User: The target is arsenate reductase, with this sequence: MTTTIYHNPNCGTSRNVLALIRNSGEEPEVIEYLKTPPSRERLVALIAAMGIPVHDLLRRKGTPYDELGLDDPKFSDDELIDLMLAHPILINRPIVETPLGTRLCRPSEAVLEILPNPQQGEFRKEDGERVVDADGRRVNESAAR

The starting design is a 64-residue minibinder: SLEMIQELIRIILSEGPDEKKIKAMIQQFDEEDDKLLLKQAAKLPGAERAKVMAYFEKYNGIGV

Structure prediction before any mutation:
Amino acid sequence: MTTTIYHNPNCGTSRNVLALIRNSGEEPEVIEYLKTPPSRERLVALIAAMGIPVHDLLRRKGTPYDELGLDDPKFSDDELIDLMLAHPILINRPIVETPLGTRLCRPSEAVLEILPNPQQGEFRKEDGERVVDADGRRVNESAAR
Amino acid sequence: SLEMIQELIRIILSEGPDEKKIKAMIQQFDEEDDKLLLKQAAKLPGAERAKVMAYFEKYNGIGV
Repeated sequence: MTTTIYHNPNCGTSRNVLALIRNSGEEPEVIEYLKTPPSRERLVALIAAMGIPVHDLLRRKGTPYDELGLDDPKFSDDELIDLMLAHPILINRPIVETPLGTRLCRPSEAVLEILPNPQQGEFRKEDGERVVDADGRRVNESAAR
Repeated sequence: SLEMIQELIRIILSEGPDEKKIKAMIQQFDEEDDKLLLKQAAKLPGAERAKVMAYFEKYNGIGV
């Protein structure tokens, strides 16, 4: 029973999620999906487990999204998946898989909903924002701030 | 990371900054990197802050 993160170390959200996993006392399997892309079968399974539309997994910023015209609703799920496999940077991150579920963890604190173990202490994001207090409790569950 | 943000700022503020490198760095940022850059830029004197913000806005893709 293991936690897996599809990680981009150049991405702040991905780094904060990895740190939240580690603050629960777990060392996850870290897959740098830009170096080691998932197989087509694996990507299909991840999307199904996340329960989101395939198009919602696409990253726009810093990718060929616009050049490929991916706003066009004529693209099938299979075509989008094939484009993600051809251009792994299109796959948004981080994807986290645990025994409790699979999620695209954006924002980073979404990972707390699928971690099997509690946070072991206070957690702050790289920018200093406190997400978890000293008792291991999430400090803010509201979307509005 | 803070180190990445500080390096980007140093590159932007240098004489004759390498715009291809600036673009590449900014285009990898997600929302949480953007927040960290904005916090660090807010600490800069007005002219330097304006220059950092101009490059950020130029290359930040669709925006936040």

Every structure and binding outcome here comes from computation rather than experiment. What does Q28M do to the binder?

Expert: Q28M leaves predicted affinity about the same. It replaces a polar amide in the binder's second helix with a hydrophobic side chain, but neither version can be placed reliably on the target. The starting design remains the template, the sequence each new mutant is made from.

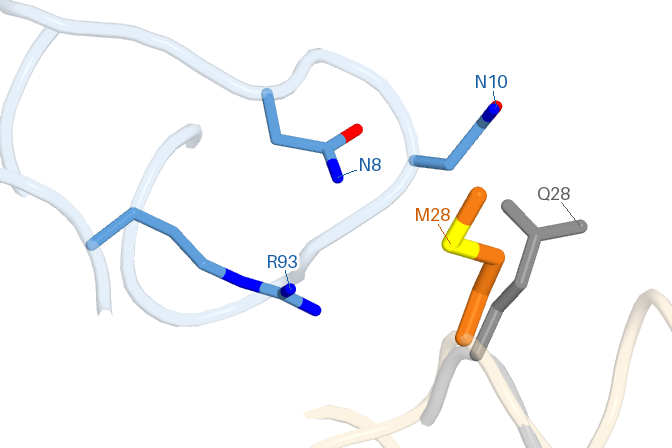
Q28M near target Asn8, Asn10 and Arg93, with the old side chain in gray, the new one in orange and target residues in blue. Each close-up shows one of several predicted models, with close polar atoms joined by dashes; the discussion ignores those that don't recur across predictions.

User: What about D33L?

Expert: D33L is predicted to diminish binding. The third helix loses a negative charge, but the binder's placement is uncertain before and after, so contacts cannot explain the decline.

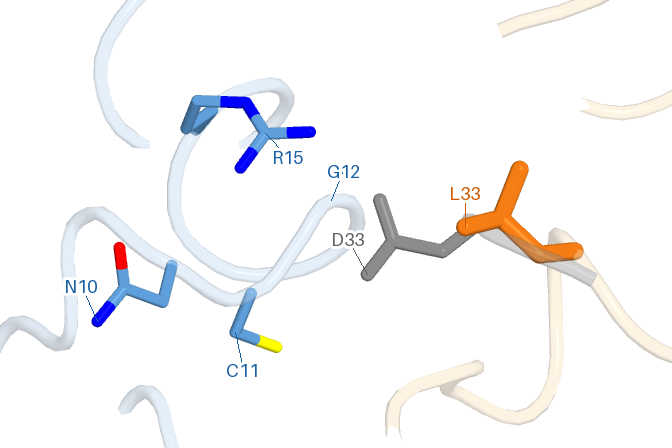
D33L with target Asn10, Cys11, Gly12 and Arg15.

User: And E31P?

Expert: The predicted effect of E31P is negative. Proline restricts the backbone and might disturb the start of the third helix, though there is no dependable binding arrangement to check that against.

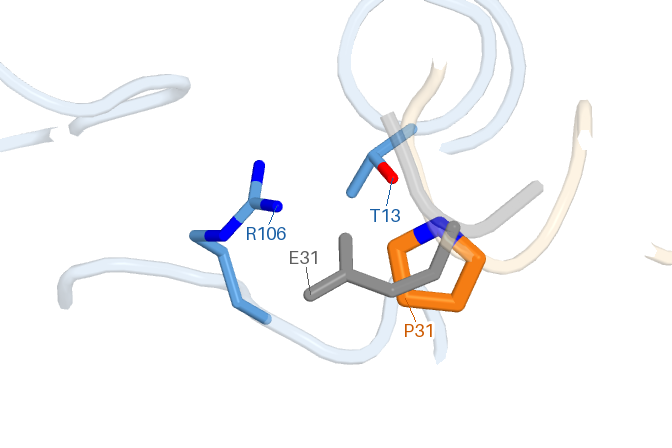
E31P with target Thr13 and Arg106.

User: What happens with F29L?

Expert: Predicted affinity rises sharply with F29L, and this mutant becomes the template. The binder now takes up a well-defined position, with Leu29, in the loop between the second and third helices, making a backbone hydrogen bond to target Lys61. Since that bond does not involve the leucine side chain, the benefit may be indirect: replacing the bulky ring could let the loop settle against the target.

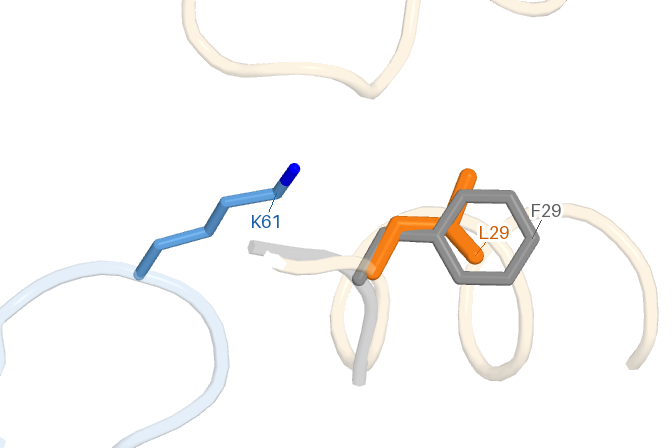
F29L beside target Lys61.

User: How does E31G fare on that template?

Expert: E31G is predicted to diminish binding greatly. Binder Glu31 only grazes target Arg106, yet with glycine the binder has no reliable placement. So slight a contact hardly explains the loss; glycine's flexibility may instead loosen the start of the third helix.

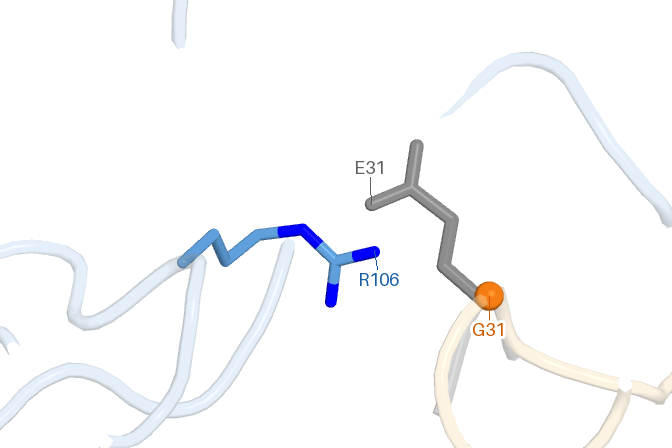
E31G beside target Arg106.

User: What does D30N do?

Expert: D30N has a strongly negative predicted effect. From the binder's loop, Asp30 rests against target Cys11, hydrogen-bonds to Thr13 and forms salt bridges with Arg59 and Arg106. With asparagine, the binding arrangement becomes uncertain. The two side chains are nearly the same size, which suggests that this arginine-rich pocket needs the negative charge.

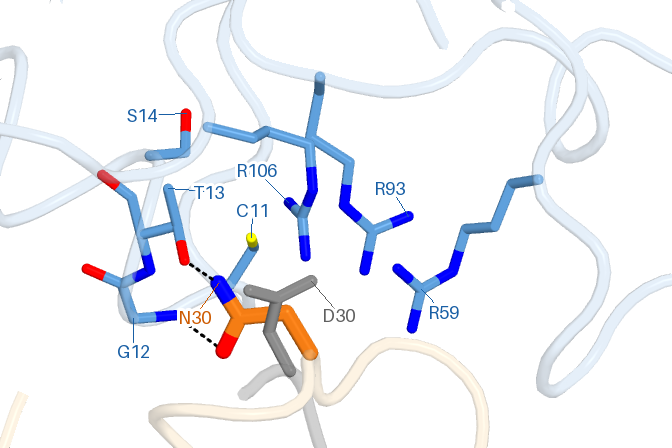
D30N among target residues including Cys11, Thr13, Arg59, Arg93 and Arg106.

User: And Q27D?

Expert: Predicted affinity falls with Q27D. Gln27, in the binder's second helix, lightly brushes target Lys61 and Gly62, whereas aspartate sits against Gly62 alone. Its shorter reach or its weaker tendency to form a helix may be responsible.

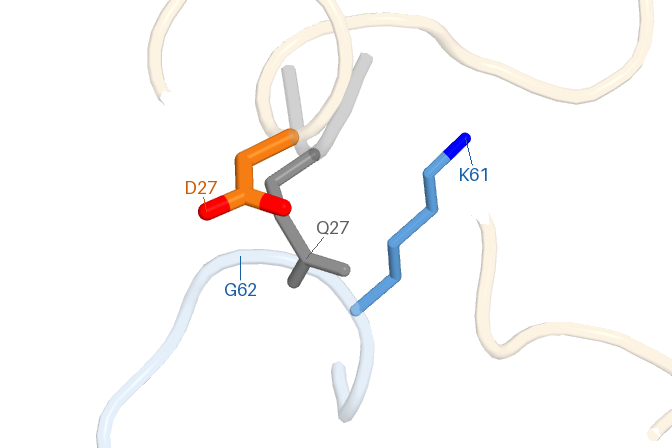
Q27D with target Lys61 and Gly62.

User: What about E31D?

Expert: With E31D, predicted affinity falls steeply. Glutamate's light contact with target Arg106 gives way to a complex with no dependable arrangement. The charge is preserved, so side-chain length or helix preference probably matters at binder position 31.

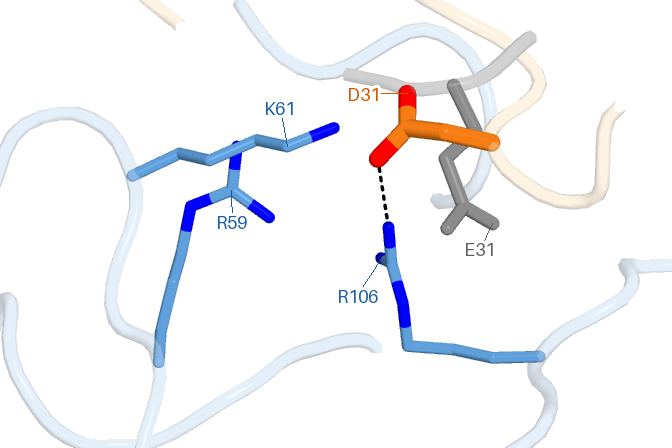
E31D with target Arg59, Lys61 and Arg106.

User: What comes of Q27R?

Expert: Q27R is predicted to boost binding, and it joins F29L in the template. Where glutamine only skims target Lys61 and Gly62, arginine packs against Lys61. Both residues are positively charged, so the gain plausibly comes from contact along their long side chains.

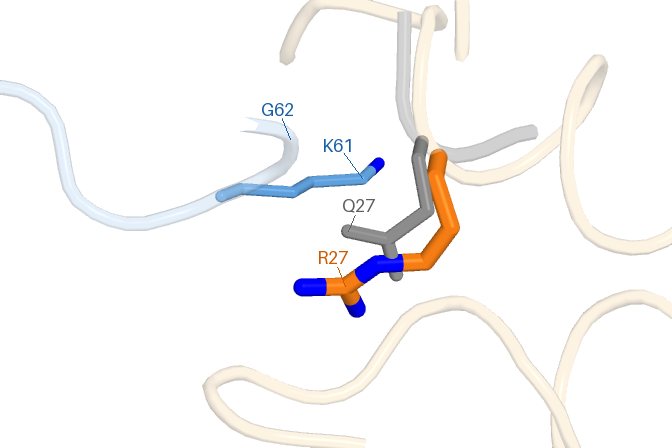
Q27R with target Lys61 and Gly62.

User: And R27I at the same position?

Expert: The predicted effect of R27I is negative, so Arg27 stays. Isoleucine makes only glancing contact with target Lys61 and Gly62. The binder's tail also shifts: its Val64 gains packing against target Gly62 and Thr63 and a backbone hydrogen bond with Thr63, while its Ile62 leaves target Arg60. The new contacts apparently do not make up for the lost packing.

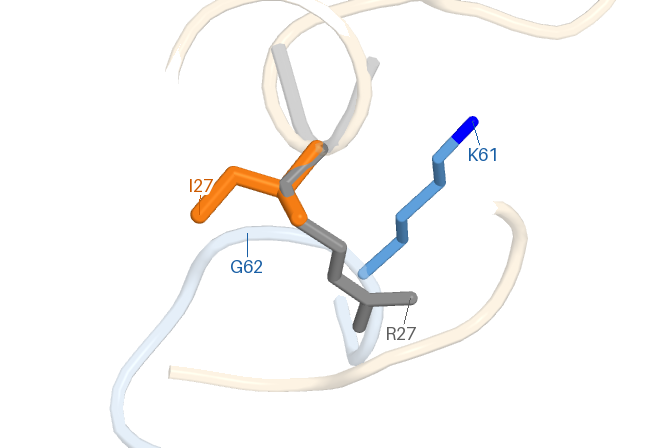
R27I with target Lys61 and Gly62.

User: What does L29K do?

Expert: L29K is predicted to diminish binding severely. Binder Leu29 has its backbone hydrogen bond to target Lys61, while the lysine mutant cannot be positioned with confidence. An added positive charge may be poorly tolerated so near Lys61 and the target's arginines.

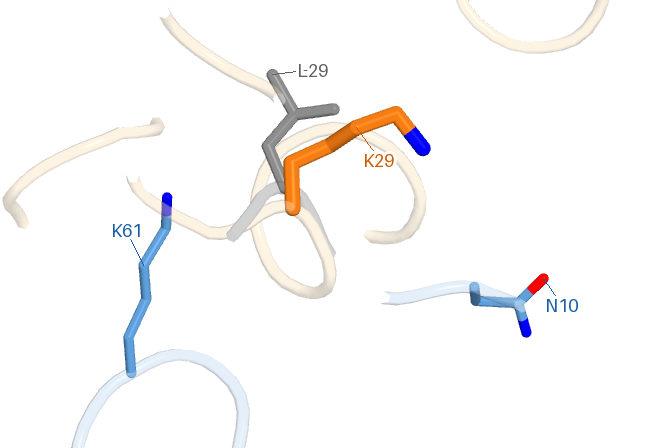
L29K with target Asn10 and Lys61.

User: How about D30Y?

Expert: Predicted affinity falls sharply with D30Y. Aspartate's hydrogen bond to target Thr13 and salt bridges to Arg59 and Arg106 give way to an uncertain placement. Tyrosine may be too bulky, but like asparagine it also lacks the charge, which is the simplest explanation for both mutants.

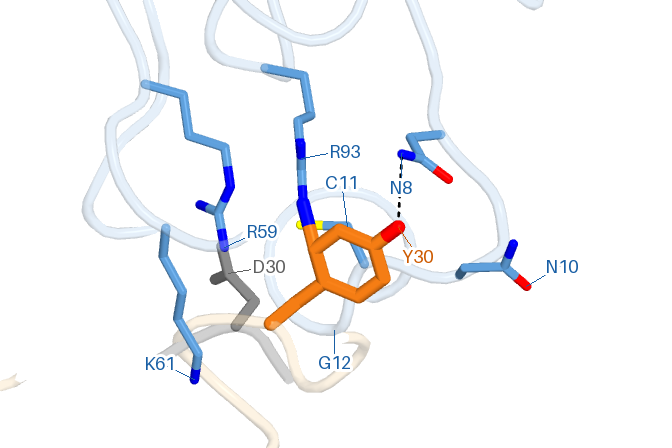
D30Y among target residues including Cys11, Arg59, Lys61 and Arg93.

User: And I26Y?

Expert: I26Y has a large negative predicted effect. Ile26, in the binder's second helix, makes a backbone hydrogen bond to target Lys61, which tyrosine scarcely contacts. Binder Leu29 gains a backbone hydrogen bond to target Arg59, but binder Ile62 loses its packing against target Arg60. The larger ring may alter how the helix sits, drawing its backbone away from Lys61.

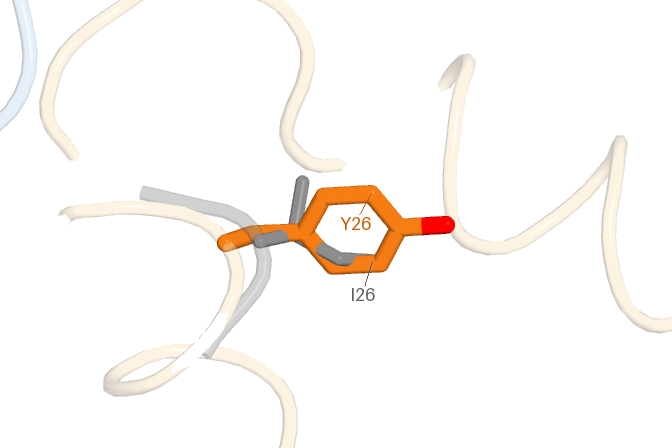
I26Y, with no target residue close enough to be drawn.

User: What happens with E31Y?

Expert: E31Y is predicted to diminish binding greatly. In the current template, Glu31 forms a salt bridge with target Arg106; tyrosine merely brushes Thr13, Arg106 and Pro107. A new salt bridge between binder Lys35 and target Asp127 does not appear to compensate. Taken with proline, glycine and aspartate, this suggests that glutamate offers a useful combination of charge, reach and helix preference.

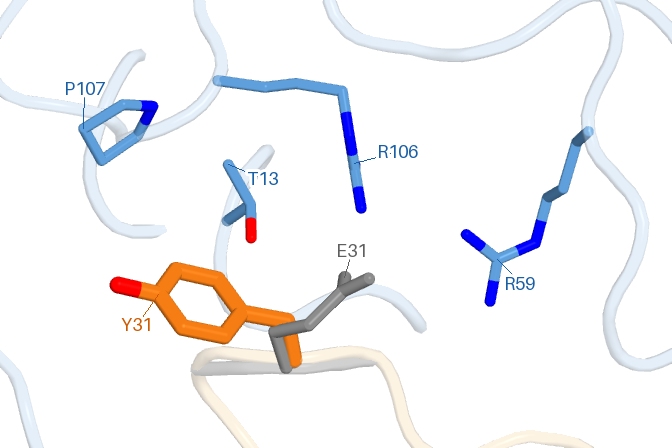
E31Y with target Thr13, Arg59, Arg106 and Pro107.

User: What about L36H?

Expert: Predicted affinity rises with L36H, which is carried into the template. Leu36, in the binder's third helix, lies against target Asp127, and histidine extends that contact to Glu126. A polar ring plausibly suits this acidic loop better than a hydrocarbon does. Binder Ser1 also gains a backbone hydrogen bond to target Glu126, while target Asp127 loses its packing with binder Lys35 and the hydrogen bond from binder Lys39 to its backbone. The gain may therefore reflect the wider adjustment too.

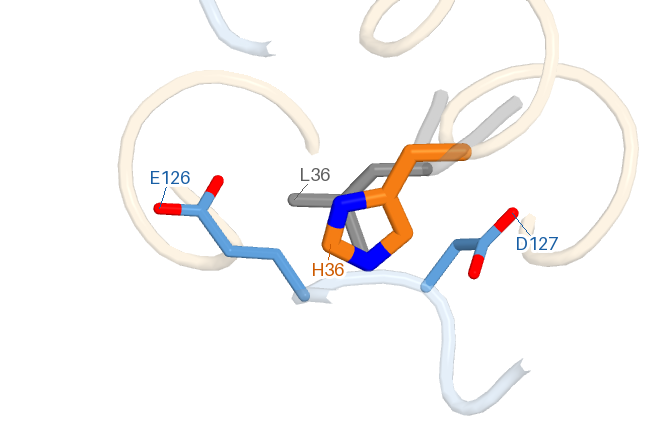
L36H with target Glu126 and Asp127.

User: What does L29K do with His36 in place?

Expert: The predicted effect of L29K is again negative, though less severe than before. This time the backbone hydrogen bond to target Lys61 survives. Binder Gln28 gains contact with target Asn10, and binder Asp30 gains a hydrogen bond to the backbone of target Thr13. However, Asp30 loses a salt bridge that this template makes with target Arg93, and binder Glu32 no longer packs against target Ser108. Lysine seems to unsettle the neighboring acidic residues, and Leu29 stays.

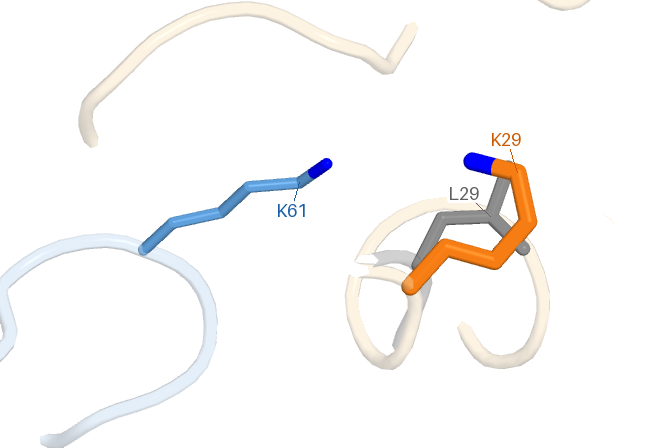
L29K beside target Lys61.

User: And D33S?

Expert: With D33S, predicted affinity falls a long way. Binder Asp33 hydrogen-bonds to the backbone of target Gly12 and forms a salt bridge with Arg15, whereas serine hardly reaches either. Binder Asp30 picks up contacts with target Gly12 and Thr13 but loses its salt bridges to Arg59 and Arg93, and binder Glu32 loses its packing against target Ser108. Although Asp33 lies near the like charge of target Glu126, it appears to hold the whole acidic stretch in position.

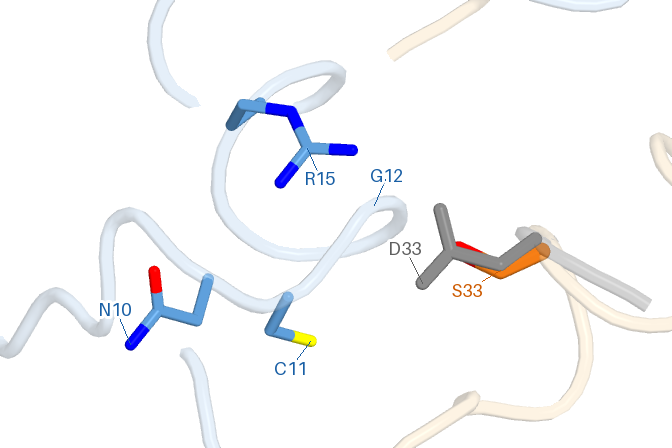
D33S with target Asn10, Cys11, Gly12 and Arg15.

User: How does K39R fare?

Expert: The predicted effect of K39R is roughly neutral, and the template keeps Lys39. From the third helix, either side chain lies against target Asp127 and forms a salt bridge with it. Arginine adds a hydrogen bond to that residue's backbone without evident benefit, perhaps because the charge pairing is already supplied.

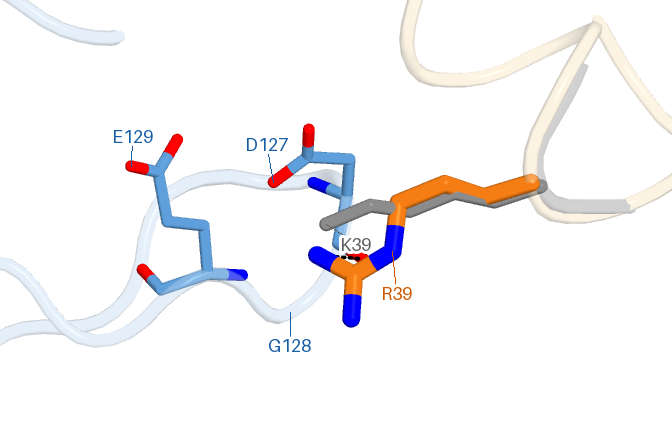
K39R with target Asp127, Gly128 and Glu129.

User: Which design comes out best overall?

Expert: The template carrying Q27R/F29L/L36H does, with far higher predicted affinity than the starting design and a confidently modelled interface. Its sequence is: SLEMIQELIRIILSEGPDEKKIKAMIRQLDEEDDKHLLKQAAKLPGAERAKVMAYFEKYNGIGV

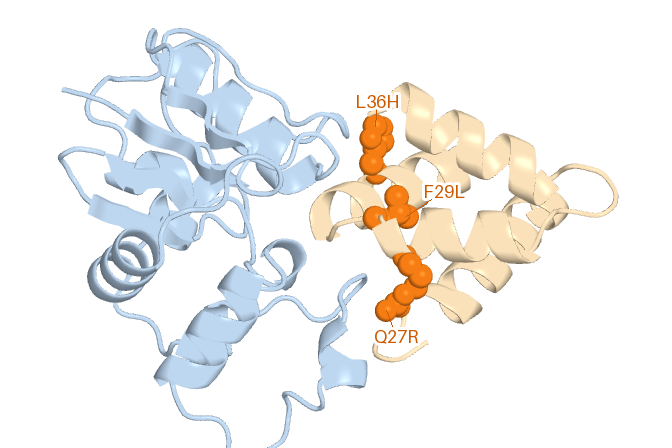
The final complex, with the target in pale blue, the binder in pale orange and the Q27R/F29L/L36H side chains as orange spheres.

User: What does this target want from a binder?

Expert: The predictions favor an acidic stretch where the binder's loop enters its third helix, facing the arginines around target Cys11. Binder Asp30 is central, pairing with target Arg59, Arg93 and Arg106 and hydrogen-bonding to Thr13. Position 31 favors glutamate, which reaches target Arg106, and position 33 favors aspartate, which engages target Gly12 and Arg15. Binder Glu32 and Asp34 form salt bridges with target Lys125 and Lys61 respectively, though no mutant tests them.

Around target Lys61, the predictions favor backbone hydrogen bonds from binder positions 26 and 29, with isoleucine and leucine preferred to the aromatic residues tried there, and a long arginine side chain at 27 for packing. The target's acidic loop from Glu126 to Glu129 is best matched by polar or basic binder residues: histidine at 36 and either lysine or arginine at 39, alongside the untested Lys35.

The changes to avoid in the binder, as far as predicted binding goes, are removing the charge at 30 or 33, replacing Glu31 even with aspartate, placing lysine at 29, putting a large ring at 26 or 29, and shortening position 27 to aspartate or isoleucine.